The starting design was a 74-residue minibinder that laid two helices against a hydrogenase maturation protease from Slackia.

Target sequence: MYLDAKFEQLAEYDAAIAGDVDADACIVGFGELPDQVFSALRAACAGIGMPDPVIVDVSLVGEPAHATFVVEALDPAAIIVADGIAAAMLSDGYHAKLPLNAATRLLGRPFVAFESFQGDLSDDELKQRDWALIKTLKRA

Starting binder: NGENKDERSDFEEEEEELREMIRELIEEFPEQLEIFLEELSEEEDPEGKEEAIEEFREFRREVLLRLEELMAER

All structures and binding outcomes here were predictions, with no affinity measurements behind them.

On binder helix 1, Ile26 rested against target Glu8 and Gln9, while Phe29, Pro30 and Leu33 covered the target helix around Phe69. Binder Phe36 and Leu37 reached target Leu107. Helix 2 ran from that loop, past target Asp75, to the target's N-terminal residues. This design served as the first lead.

## Mutant 1: p.Ile26Thr

Binder Ile26 packed against target Glu8 and Gln9. Predicted binding by the threonine mutant trailed far behind the current lead. Thr26 touched only Gln9, and binder Arg74 lost its salt bridge to Glu8. The smaller, polar side chain probably filled the site poorly.

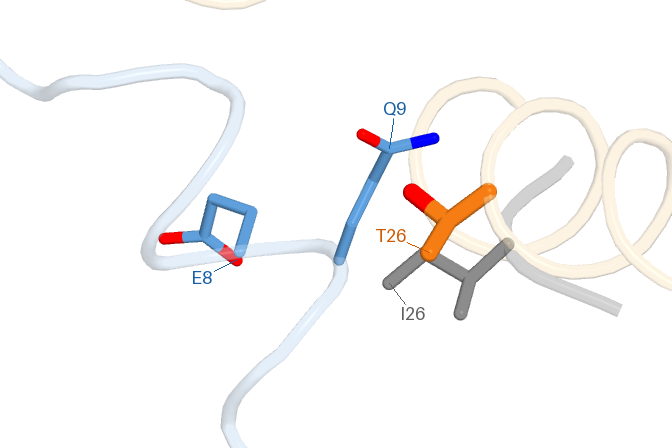
Binder p.Ile26Thr beside target Glu8 and Gln9, with the old side chain gray, the new one orange and target residues blue. The close-ups each come from a single predicted structure, whose polar contacts are dashed; the text goes by what most predictions agree on, which may be fewer bonds.

## Mutant 2: p.Phe29Asn

Phe29, on binder helix 1, covered target Phe69, Glu72 and Ala73. With asparagine, the binder was predicted to bind far less tightly. No reliable pose emerged, suggesting that a small amide could not replace the ring's broad nonpolar surface.

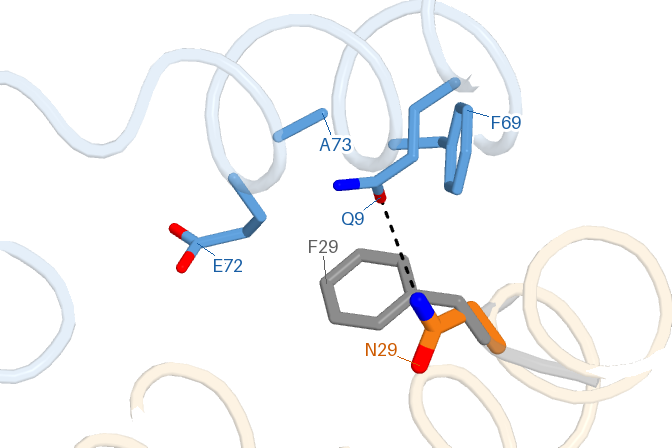
Binder p.Phe29Asn with target Gln9, Phe69, Glu72 and Ala73.

## Mutant 3: p.Arg57Glu and p.Met71Val

On binder helix 2, Arg57 hydrogen-bonded to the backbone of target Leu107, near target Arg109, and Met71 touched target Asp4, Ala5 and Glu8. The double mutant greatly underperformed the current lead in modelled binding. It could not be placed with confidence, and the two effects could not be separated here.

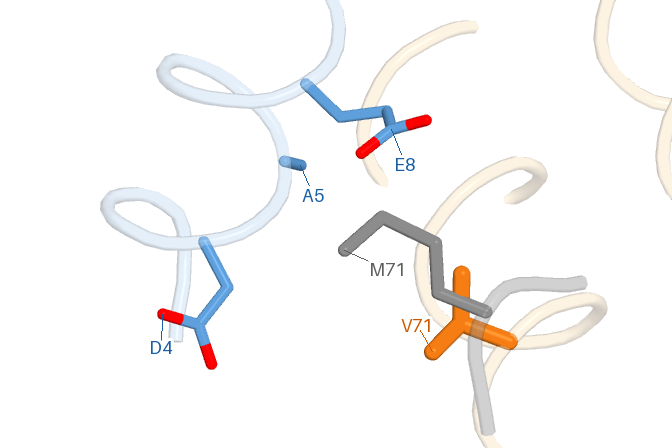
Binder p.Met71Val, overlaid on the earlier pose, with target Asp4, Ala5 and Glu8.

## Mutant 4: p.Ser41Glu and p.Leu64Tyr

Binder Ser41, on helix 1, had no stable partner, while Leu64, on helix 2, touched target Tyr2, Ala5 and Lys6. The computed effect on binding, judged against the current lead, was an improvement.

Glu41 packed against and hydrogen-bonded to target His95, which lost its bond to binder Glu34. Tyr64 kept leucine's partners, reached target Gln9 and Ala73, and hydrogen-bonded to the Ala73 backbone. Longer side chains with polar tips plausibly suited both sites, although neither could be credited alone. Both were carried forward.

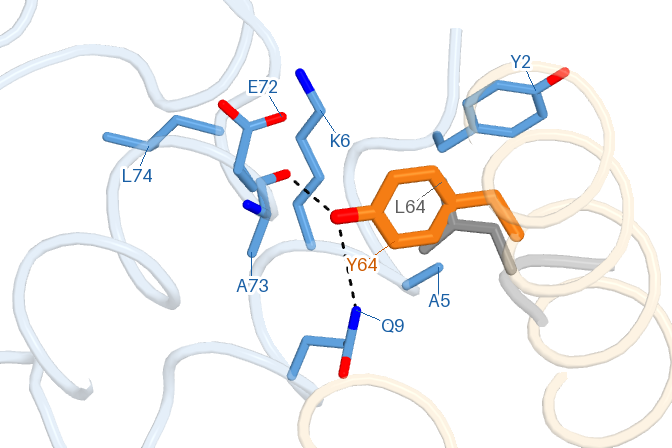
Binder p.Leu64Tyr among target residues including Tyr2, Ala5, Lys6, Gln9 and Ala73.

## Mutant 5: p.Met71Val

Binder Met71 lay across target Asp4, Ala5 and Glu8. The valine complex was predicted to be much weaker than the current lead's. Val71 reached only Glu8, and binder Glu41 let go of target His95. Short, branched valine probably lacked methionine's reach, and it generally favors helices less.

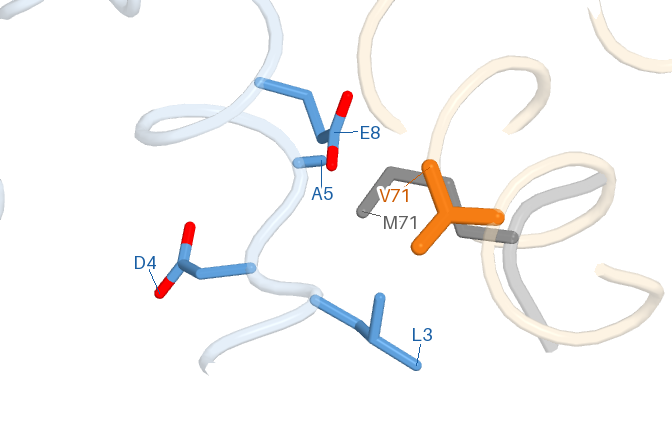
Binder p.Met71Val with target Leu3, Asp4, Ala5 and Glu8.

## Mutant 6: p.Leu65Ala and p.Leu67Arg

On binder helix 2, Leu65 touched target Tyr2, and Leu67 touched target Ala5 and Gln9. Predicted binding fell far short of the current lead's, and no dependable pose was found. Lost hydrophobic packing, a poorly accommodated charge, or both may have been responsible.

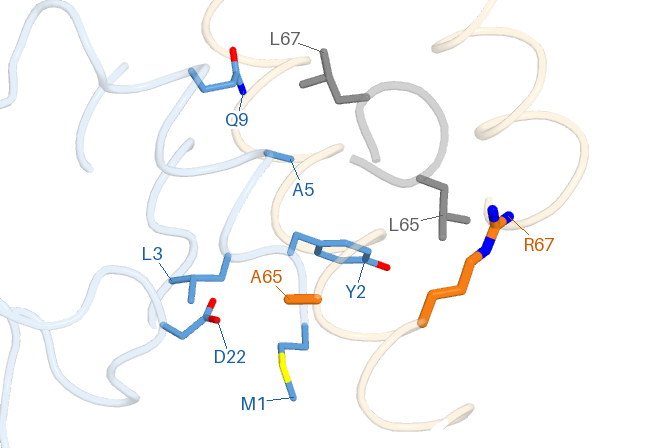
Binder p.Leu65Ala and p.Leu67Arg, overlaid on the earlier pose, near target Tyr2, Ala5 and Gln9.

## Mutant 7: p.Ile26His

In the current lead, Ile26 contacted target Glu8. With histidine, the binder was expected to bind much less tightly. His26 hydrogen-bonded to target Tyr13 and touched target Phe69, but the binder shifted, and its Phe29 and Leu33 lost some packing. As with threonine, a polar replacement seemed unable to reproduce isoleucine's fit.

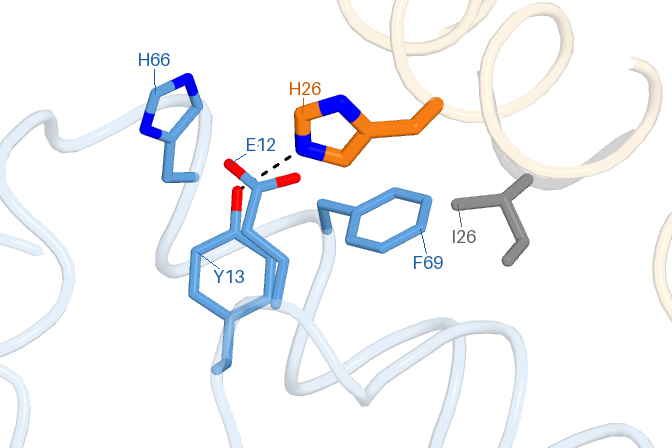
Binder p.Ile26His near target Tyr13 and Phe69, with the old binder overlaid on the new pose.

## Mutant 8: p.Leu65His

Binder Leu65 leaned against target Tyr2. The histidine mutant underperformed the current lead in computed binding. His65 kept that contact and added a hydrogen bond, while binder Glu41 stopped packing against target His95. The new bond may not have repaid the cost of stripping water from a polar ring.

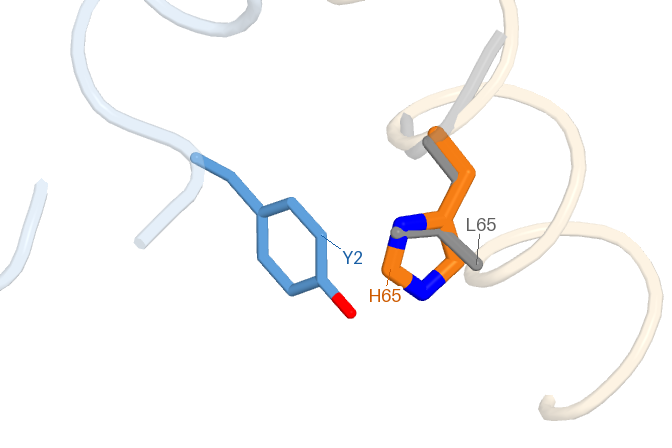
Binder p.Leu65His beside target Tyr2.

## Mutant 9: p.Leu33Glu

Leu33, on binder helix 1, sat against target Thr68, Phe69 and Glu72. The predicted effect was a large reduction in binding from the current lead. The pose became uncertain, plausibly because a carboxylate had entered a tightly packed site beside negatively charged Glu72.

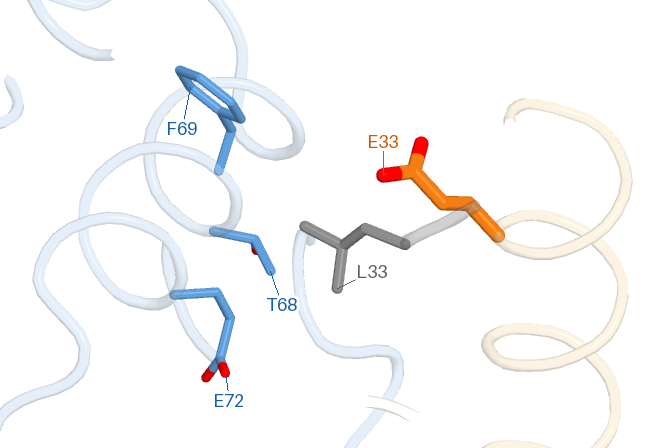
Binder p.Leu33Glu, overlaid on the earlier pose, with target Thr68, Phe69 and Glu72.

## Mutant 10: p.Glu16Ala and p.Leu65Ala

Binder Glu16, on helix 1, made no lasting target contact, whereas Leu65 touched target Tyr2. The modelled complex bound less tightly than the current lead's. Neither alanine engaged the target, and binder Glu68 also lost Tyr2. Uncovering that ring was the likelier cause, though p.Glu16Ala could have contributed.

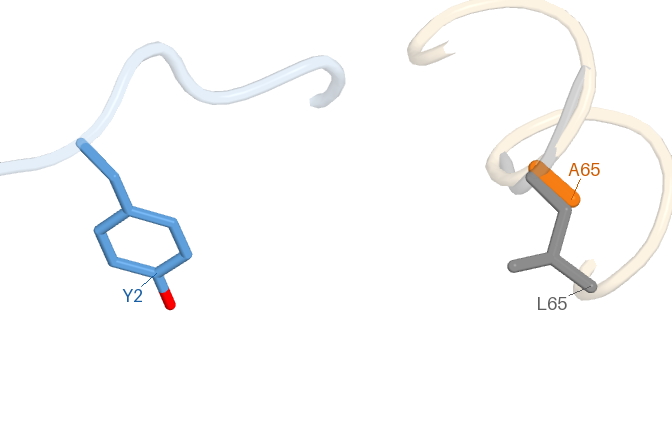
Binder p.Leu65Ala beside target Tyr2.

## Mutant 11: p.Glu41Leu and p.Leu65Trp

Binder Glu41 hydrogen-bonded to target His95, and binder Leu65 met target Tyr2. Computed binding lagged far behind the current lead's. Leu41 still touched His95 but could not hydrogen-bond, a role binder Glu34 resumed. Neither Trp65 nor binder Glu68 held Tyr2, so tryptophan may have been too bulky. Either substitution could have mattered.

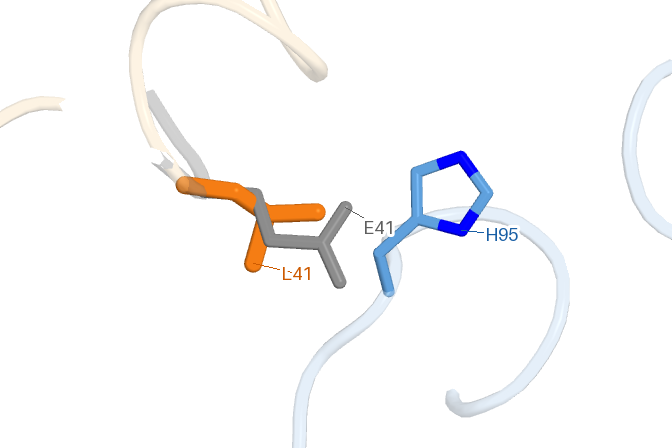
Binder p.Glu41Leu beside target His95.

## Mutant 12: p.Arg57Tyr

Binder Arg57 donated a hydrogen bond to the backbone of target Leu107. With tyrosine, predicted binding was far weaker than the current lead's. Tyr57 bonded to the same backbone, so the contacts did not explain the result.

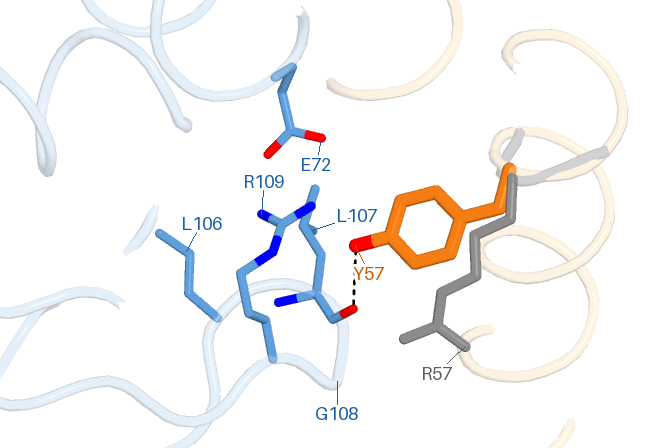
Binder p.Arg57Tyr with target Glu72 and Leu106 through Arg109.

## Mutant 13: p.Pro30Lys

Pro30, within binder helix 1, touched target Phe69. The lysine mutant outperformed the current lead in predicted binding. Lys30 retained Phe69 and formed a salt bridge with target Glu12, while binder Ile22 and Leu37 picked up target Glu8 and Leu107, respectively. Lysine probably helped by combining a nonpolar stem with a charged tip, and removing proline may have steadied the helix. The substitution was carried forward.

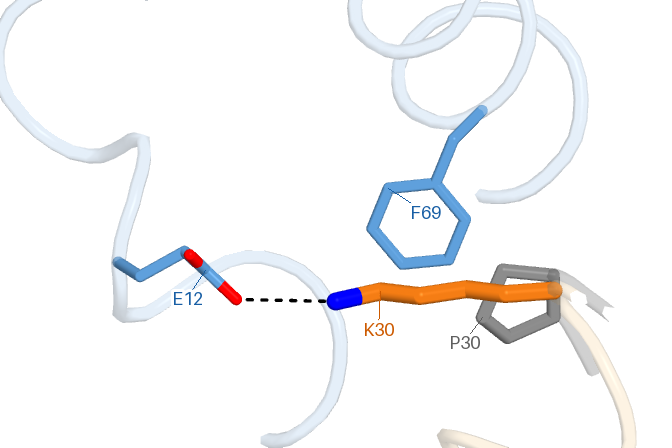
Binder p.Pro30Lys with target Glu12 and Phe69.

## Mutant 14: p.Glu14Gln and p.Glu39Arg

Neither glutamate, both on binder helix 1, consistently touched the target. The computed effect on binding was roughly neutral. The replacements also stayed clear of the interface, which probably explained the tolerance. The current lead was retained.

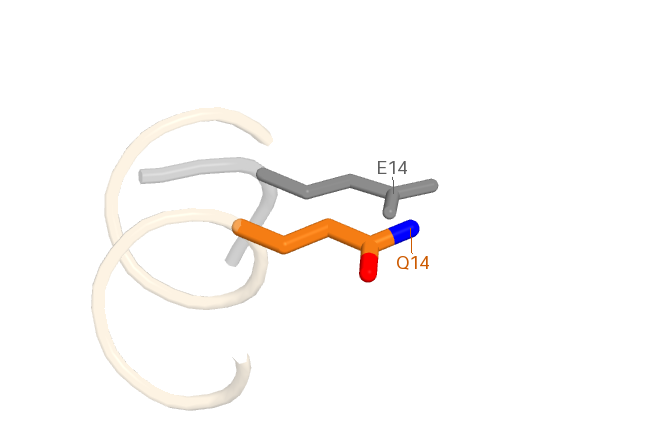
Binder p.Glu14Gln, with no target residue near enough to draw.

## Mutant 15: p.Ile26Thr and p.Glu41Ala

Binder Ile26 contacted target Glu8 and Gln9, and binder Glu41 engaged target His95. The complex was predicted to be far weaker than the current lead's. Thr26 exchanged Glu8 for target Phe69, Ala41 only grazed His95, and helix 2 lost its packing against target Tyr2. The earlier threonine result suggested that p.Ile26Thr contributed, but alanine's share remained unknown.

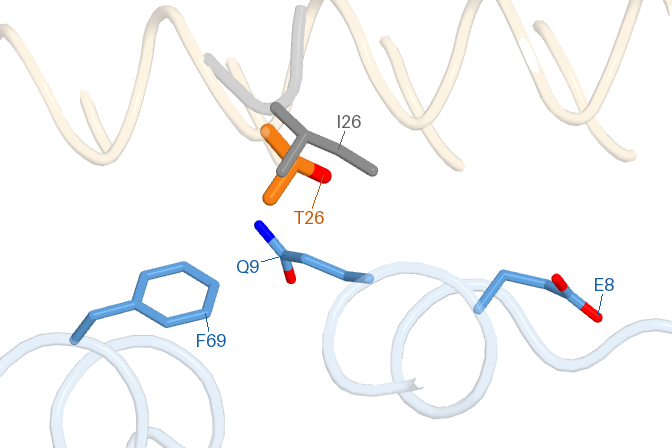
Binder p.Ile26Thr with target Glu8, Gln9 and Phe69.

## Mutant 16: p.Arg57Glu and p.Arg60Lys

Binder Arg57 bonded to the backbone of target Leu107, and its helix 2 neighbor Arg60 formed salt bridges with target Glu72 and Asp75. Modelled binding trailed the current lead's by a wide margin. The binder adopted another pose, with Glu57 unengaged and Lys60 paired with target Glu12. One or both arginines apparently helped set the orientation.

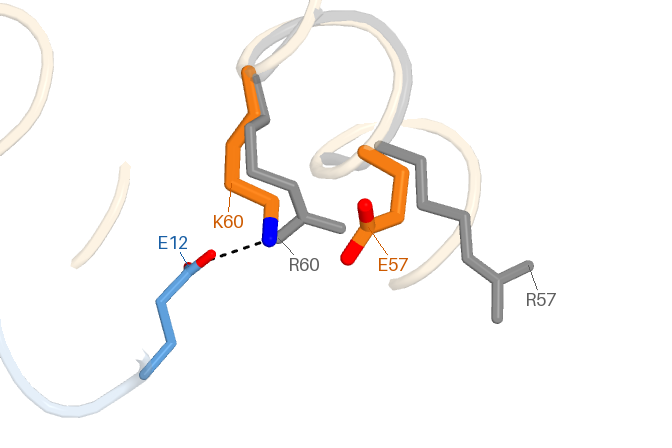
Binder p.Arg57Glu and p.Arg60Lys with target Glu12, the old binder overlaid on the new pose.

## Mutant 17: p.Arg57Glu

Here binder Arg57, the partner of target Leu107, was replaced alone. With glutamate, the binder was predicted to bind far less tightly than the current lead. It docked differently, leaving Glu57 without a stable partner. A carboxylate cannot donate arginine's hydrogen bond, but tyrosine had kept a bond and also fared badly. Arginine's shape or positive charge therefore probably mattered too.

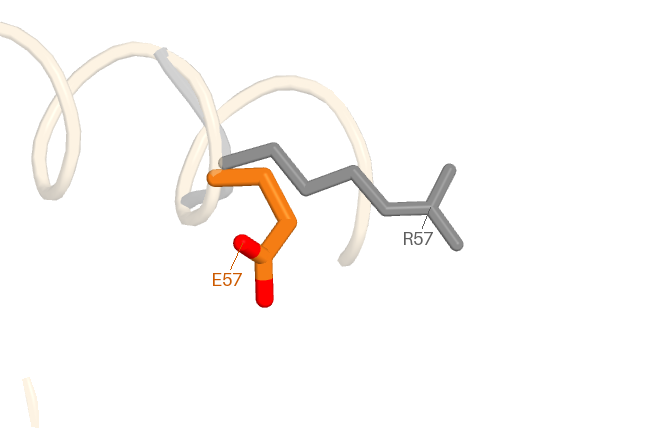
Binder p.Arg57Glu, with the old binder overlaid on the new pose and no target residue near enough to draw.

## The resulting design

Mutant 13 was the best design overall. It carried p.Pro30Lys, p.Ser41Glu and p.Leu64Tyr, had a confidently modelled interface, and surpassed the starting design in predicted binding.

Final binder: NGENKDERSDFEEEEEELREMIRELIEEFKEQLEIFLEELEEEEDPEGKEEAIEEFREFRREVYLRLEELMAER

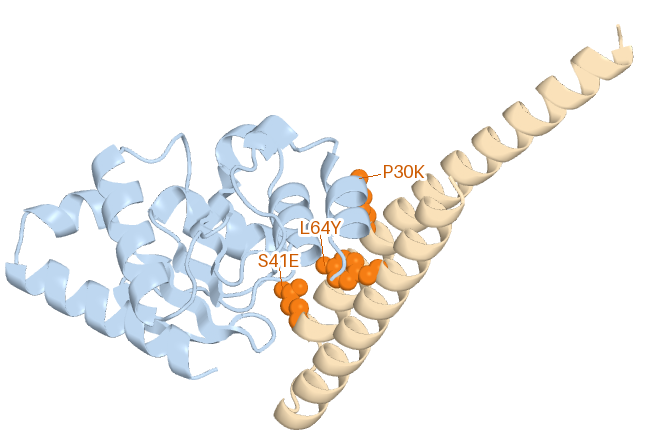
The final complex, with the target pale blue, the binder pale orange and side chains that differ from the start as orange spheres.

On binder helix 1, the predictions favored hydrophobic packing: Ile26 against target Glu8 and Gln9, and Phe29 and Leu33 against target Phe69 and Glu72. On helix 2, they favored leucine at 65 against target Tyr2 and a long, flexible methionine at 71. Binder Phe36, Leu37 and Ile53 covered target Leu107 but were never varied.

Around that packing, the predictions favored binder Lys30 reaching target Glu12 and binder Arg57 at the target Leu107 backbone. Binder Glu41 and Tyr64, tested together, offered hydrogen bonds to target His95 and Ala73. Binder Arg60, facing target Glu72 and Asp75, and Leu67, facing target Ala5 and Gln9, also seemed worth keeping, although neither was changed alone.

The predictions disfavored shrinking the hydrophobic contacts, making them polar or charged, and replacing Arg57. A new hydrogen bond was no guarantee of better predicted binding when packing was lost elsewhere.